Interviewer: A cysteine stands out in this site, among many lysines and acidic residues. It belongs to our target, a bacterial HTH cro/C1-type domain-containing protein, or possibly one domain of it.

The target sequence is: MEKKKYNRIKIVLAEKDVSQKSLAEHLNVGQVSVSRWCNNDAQPNIDTFYRIAEYLKVSVCELLNDTNN

The starting binder, a 119-residue nanobody, is: QLQLVESGGGLVQPGGSLRLSCEASGSLPSDAFMAWYRQAPGKQRELVAWITSDGNTGYADSVKGRFTISRDNAKNTVYLQMNSLRPEDTAIYYCAAVTQEIDRFKIHWGKGTPVTVSS

How do they meet?

Designer: All structures and outcomes here are computed, and no experiment supports them. Numbering runs sequentially along each chain, without an antibody scheme. The binder's CDR3 loop lies against the target from Lys10 to Lys21 and reaches that cysteine, Cys38. CDR2 meets the target's lysine-rich N-terminus, while CDR1 and the framework touch its Ile11. Each step is compared with the baseline, the best design so far.

Interviewer: In CDR2, Asn56 hydrogen-bonds to the backbone of target Lys3 and rests against Lys5. Is N56R predicted to give the target a stronger partner?

Designer: No, a weaker one. The variant has no reliable pose, so its contacts are unknown. Arginine's positive charge may be unwelcome beside the target's run of lysines.

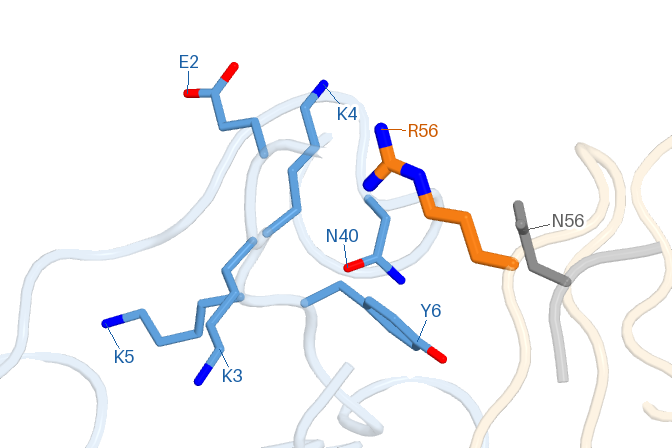
N56R near target Lys3, Lys4 and Lys5, with the old side chain gray, the new one orange and target residues blue. These views use one predicted model apiece and draw its polar contacts as dashes; the description keeps to bonds found in a majority of the models.

Interviewer: In CDR3, Asp103 makes a backbone-to-backbone hydrogen bond with target Gln20 and also bonds to the Lys21 backbone. Should D103I outperform the baseline?

Designer: No, it is predicted to underperform, with no dependable placement on the target. Isoleucine's side chain cannot hydrogen-bond, which plausibly costs the link to Lys21.

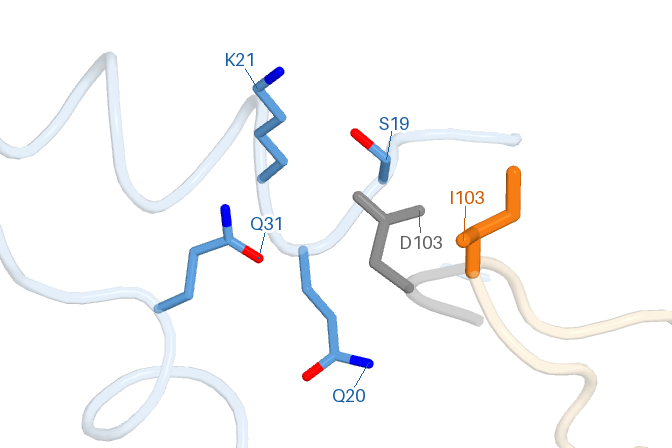
D103I laid onto the earlier design's pose, near target Gln20 and Lys21.

Interviewer: Phe105, also in CDR3, nestles among target Lys10, Leu13, Ala14, Gln20 and Cys38. Is F105Q enhancing, neutral or detrimental for predicted affinity?

Designer: Detrimental. No convincing bound arrangement emerges. A flexible, polar glutamine is probably a poor replacement for a ring in this largely nonpolar pocket.

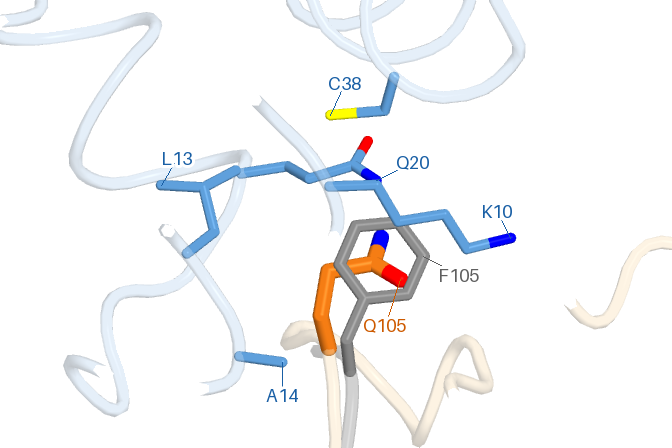
F105Q among target Lys10, Leu13, Ala14, Gln20 and Cys38.

Interviewer: D103E changes the binder aspartate that bonds to the backbone of target Gln20 and Lys21. Which way does predicted affinity shift?

Designer: Downward, and the pose is uncertain. Glutamate keeps the charge but adds a carbon, so I infer that reach matters here and negative charge alone is insufficient.

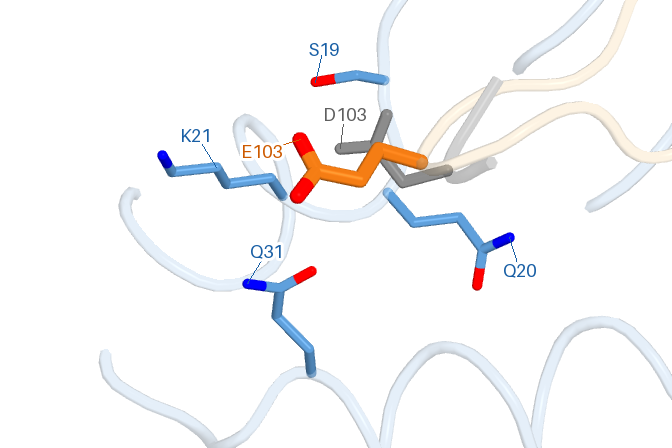
D103E beside target Ser19, Gln20 and Lys21.

Interviewer: F105Y adds a hydroxyl to the binder ring that touches target Leu13 and Cys38. Would that make a stronger partner?

Designer: No, a weaker one is predicted, without a trustworthy pose. The pocket may lack room for the hydroxyl, or a hydrogen-bond partner to compensate for burying it.

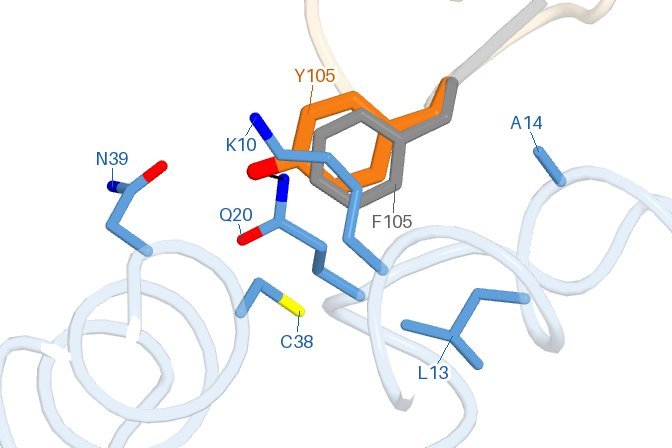
F105Y near target Leu13, Cys38 and Asn39.

Interviewer: Binder Asn56 contacts target Lys3 and Lys5. Arg104 in CDR3 forms a salt bridge with target Asp17, bonds to its backbone and leans on Ser19. Does N56I+R104Y outperform the baseline?

Designer: No, it underperforms in the prediction, so the starting design remains the baseline. Its placement is unresolved. Both substitutions could remove polar contacts, but their effects cannot be separated.

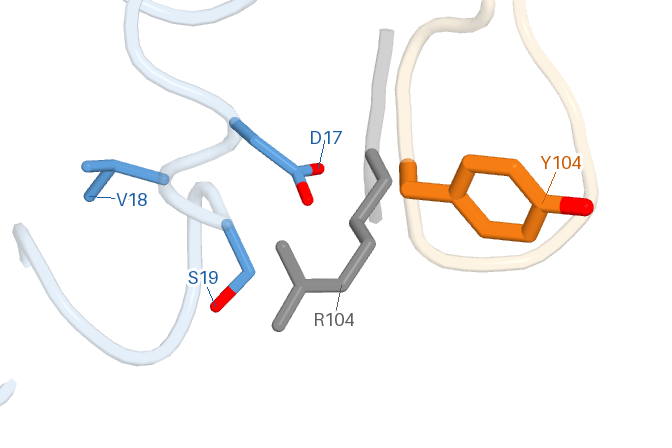
R104Y laid onto the earlier design's pose, beside target Asp17, Val18 and Ser19.

Interviewer: Thr52 in CDR2 only grazes target Lys5, which binder Asn56 touches while bonding to the Lys3 backbone. How would you classify T52Y+N56Q?

Designer: Strongly enhancing for predicted affinity, and this becomes the baseline. Tyr52 lies against target Lys5 and hydrogen-bonds to Asn65 and the Asn7 backbone. Gln56 keeps the old contacts and adds a bond to the Lys5 backbone. Elsewhere, binder Leu47 leaves target Ile11, and binder Asp54 approaches the similarly charged target Glu2. The longer side chains probably bring more hydrogen-bond partners within reach, though neither can take the credit alone.

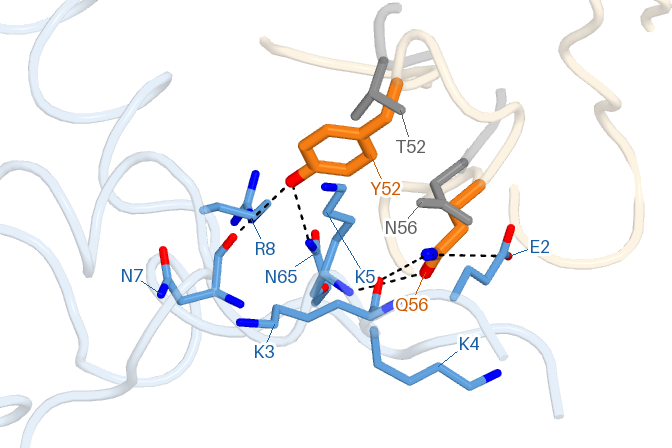
T52Y+N56Q with target Lys3, Lys5, Asn7 and Asn65.

Interviewer: Binder Arg104 still engages target Asp17 and Ser19. In which direction should R104N move affinity?

Designer: Sharply downward, by prediction. Asn104 touches Ser19 but loses both the salt bridge and the backbone bond to Asp17. Binder Asp103 also loses its bond to target Lys21, suggesting that the long, charged arginine helps position this part of the loop.

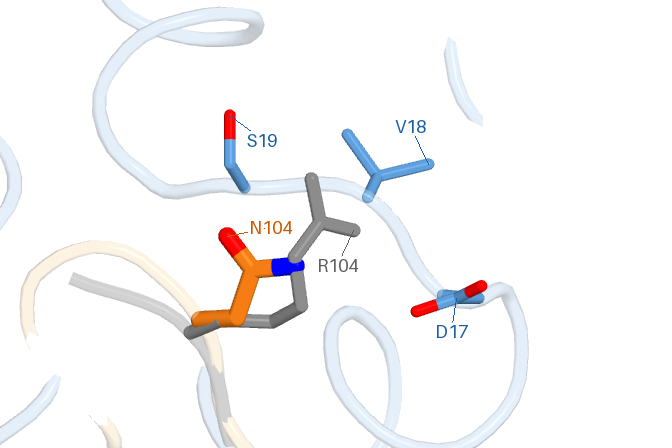
R104N beside target Asp17, Val18 and Ser19.

Interviewer: Ile102 in CDR3 has no consistent contact with the target. Does I102G offer a stronger partner?

Designer: Yes, a stronger one is predicted, and it carries forward. Gly102 just brushes target Gln20, while binder Gln56 gains contact with target Lys4. Those contacts hardly explain the gain; glycine's backbone freedom may let the loop settle more comfortably.

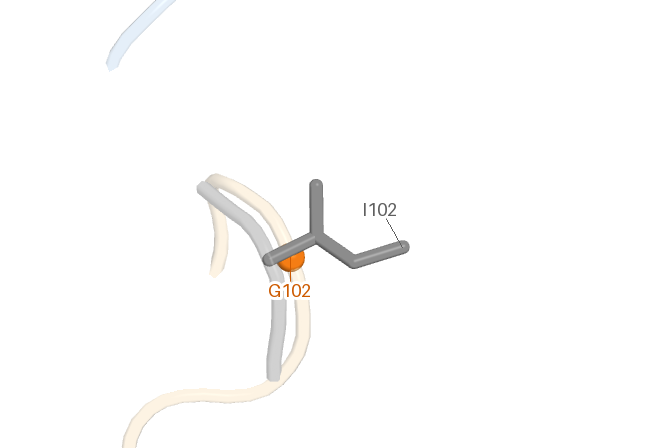
I102G, with no target residue close enough to be drawn.

Interviewer: Val98 in CDR3 sits against target Lys10. Is V98D expected to outperform the baseline?

Designer: No, it is expected to underperform by a wide margin, and no reliable pose emerges. Aspartate might seem a natural partner for lysine, but stripping water from its charge at a packed position may cost more than any pairing returns.

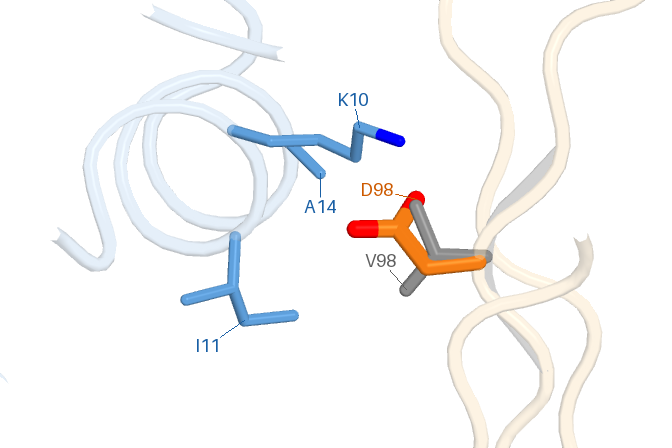
V98D laid onto the earlier design's pose, near target Lys10, Ile11 and Ala14.

Interviewer: Binder Gln56 bonds to the backbone of target Lys3 and Lys5 and touches Lys4 and Lys5, while binder Arg104 holds target Asp17 and Ser19. Is Q56N+R104T enhancing, neutral or detrimental?

Designer: Detrimental to modelled affinity. Asn56 retains only its packing against Lys5, and Thr104 scarcely reaches Asp17 or Ser19. Both side chains seem too short for the earlier bonds, though their shares of the loss are unknown.

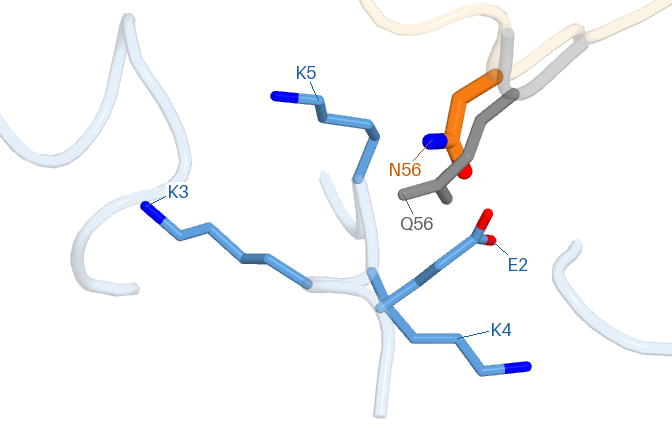
Q56N beside target Lys3, Lys4 and Lys5.

Interviewer: Phe33 in CDR1 rests on target Ile11. Which way does F33L shift affinity?

Designer: Upward in the prediction, so it joins the baseline. Leu33 keeps that contact, and binder Leu47 and Trp50 now reach Ile11 too. The smaller hydrophobic side chain may let its neighbours close around the isoleucine.

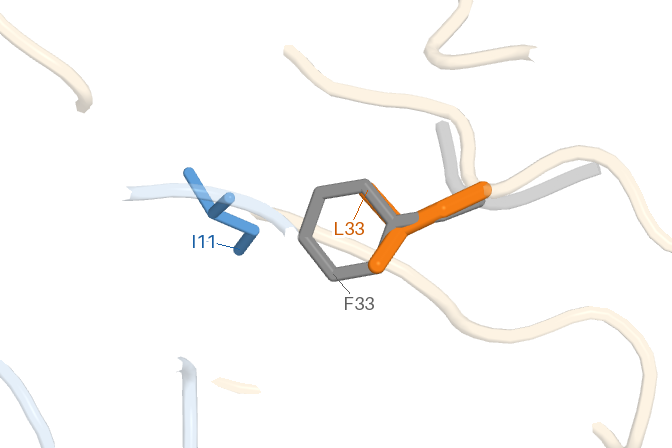
F33L next to target Ile11.

Interviewer: Binder Phe105 still contacts target Lys10, Leu13, Ala14, Gln20 and Cys38. Would F105V give the target a stronger partner?

Designer: No, a much weaker one is predicted. Val105 touches only Lys10 and Ala14, probably leaving the pocket underfilled. A new hydrogen bond from binder Gln100 to target Gln20 does not make up the difference.

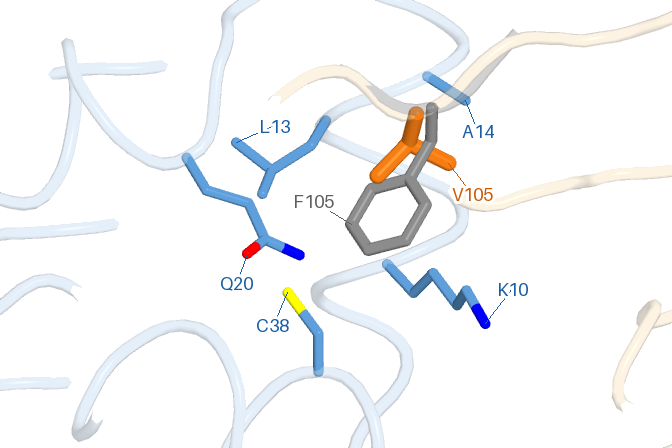
F105V among target Lys10, Leu13, Ala14, Gln20 and Cys38.

Interviewer: V98W replaces the binder valine against target Lys10 with tryptophan. Does that outperform the baseline?

Designer: No, they are predicted to perform about alike, so valine stays. Trp98 touches target Ile11 and Ala14 as well as Lys10, while binder Asp54 loses its packing against target Glu2. The position apparently tolerates nonpolar bulk far better than negative charge, without rewarding it.

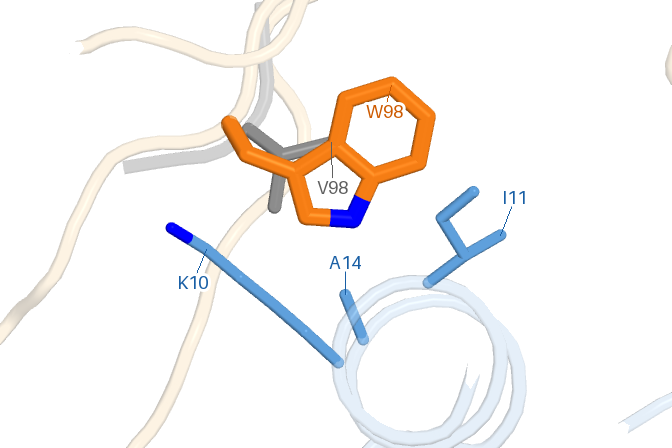
V98W beside target Lys10, Ile11 and Ala14.

Interviewer: F105I puts isoleucine where the binder's ring fills the pocket by target Leu13 and Cys38. How do you classify its effect?

Designer: Strongly detrimental to computed affinity. Yet Ile105 touches all the same target residues, and binder Gln100 gains a bond to target Gln20, so the contacts alone do not explain it. A flat ring presumably fits in a way that a branched chain cannot.

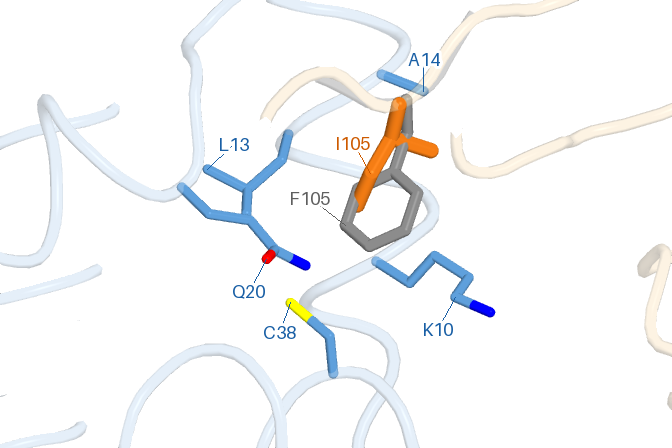
F105I among target Lys10, Leu13, Ala14, Gln20 and Cys38.

Interviewer: Trp50 in CDR2 lies against target Arg8 and Ile11 and hydrogen-bonds to Asn65. Where does W50F move predicted affinity?

Designer: In neither direction appreciably, so tryptophan stays. Phe50 touches the same residues, but the bonds to Asn65 from this position and from binder Tyr52 disappear. The backbone of binder Tyr59 gains a bond to target Arg8, which, with the retained aromatic packing, may compensate.

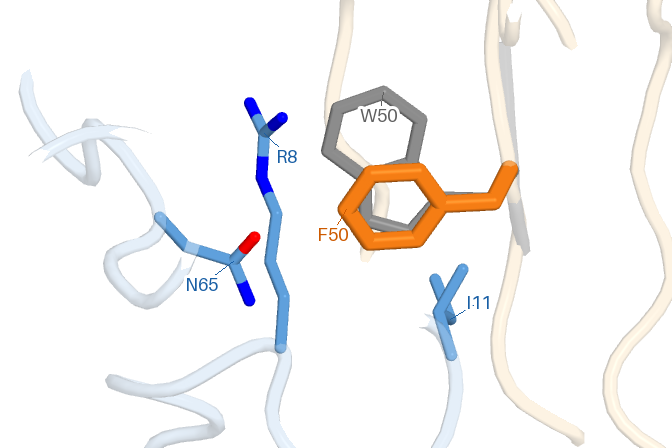
W50F with target Arg8, Ile11 and Asn65.

Interviewer: Binder Asp103 bonds to the backbone of target Gln20 and Lys21, and neighbouring Arg104 engages target Asp17 and Ser19. Does D103G+R104T make a stronger partner?

Designer: No, the prediction is a weaker one. Gly103 keeps the backbone bond with Gln20 but loses Lys21, and Thr104 touches only Ser19. The missing polar contacts are the likely cause, although neither substitution is isolated here.

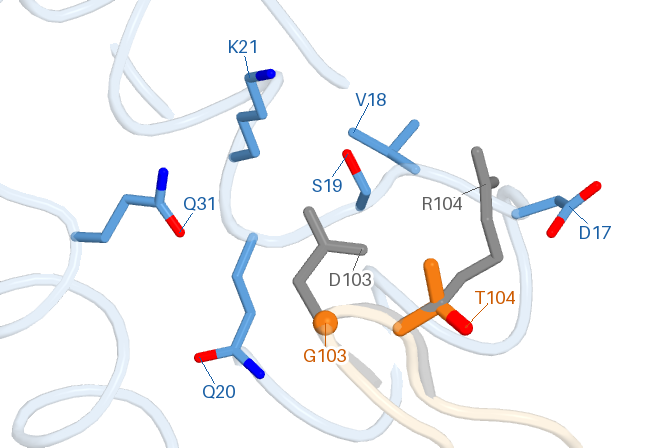
D103G+R104T near target Asp17, Ser19, Gln20 and Lys21.

Interviewer: Which design ranks highest overall?

Designer: The one carrying F33L+T52Y+N56Q+I102G. Its predicted binding is far better than the starting design's, and its interface is modelled with confidence.

Its sequence is: QLQLVESGGGLVQPGGSLRLSCEASGSLPSDALMAWYRQAPGKQRELVAWIYSDGQTGYADSVKGRFTISRDNAKNTVYLQMNSLRPEDTAIYYCAAVTQEGDRFKIHWGKGTPVTVSS

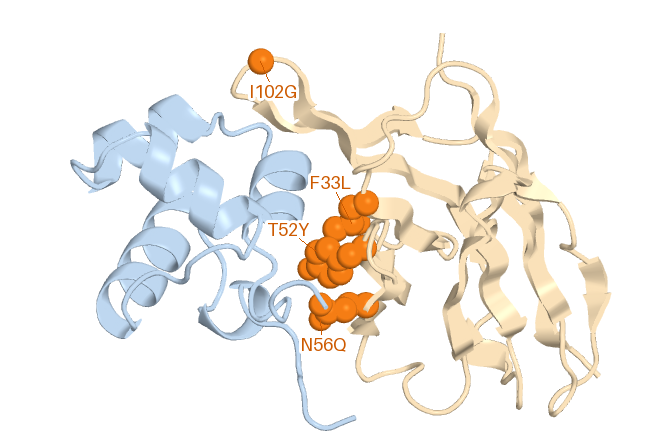
The whole final complex, with the target pale blue, the binder pale orange and the side chains that differ from the start as orange spheres.

Interviewer: What does this target want from a binder?

Designer: In CDR3, the predictions favor phenylalanine at 105 for the pocket by target Cys38, a short aspartate at 103 for the target backbone, and arginine at 104 to reach target Asp17. Glycine is preferred to isoleucine at 102, and either valine or tryptophan serves at 98.

In CDR2, they favor Tyr52 and Gln56 together, bonding along the target's N-terminal backbone, with either tryptophan or phenylalanine at 50. Leucine at binder position 33 suits the hydrophobic cluster around target Ile11. Binder Tyr37 and Ile107 also meet target Glu15, and binder Lys64 pairs with target Asp66, though no step tests them.

The predictions argue against arginine at binder position 56, aspartate at 98, short neutral replacements for Arg104, and isoleucine or glutamate at 103. At 105, they disfavor polar and branched replacements alike, and even the added hydroxyl of tyrosine.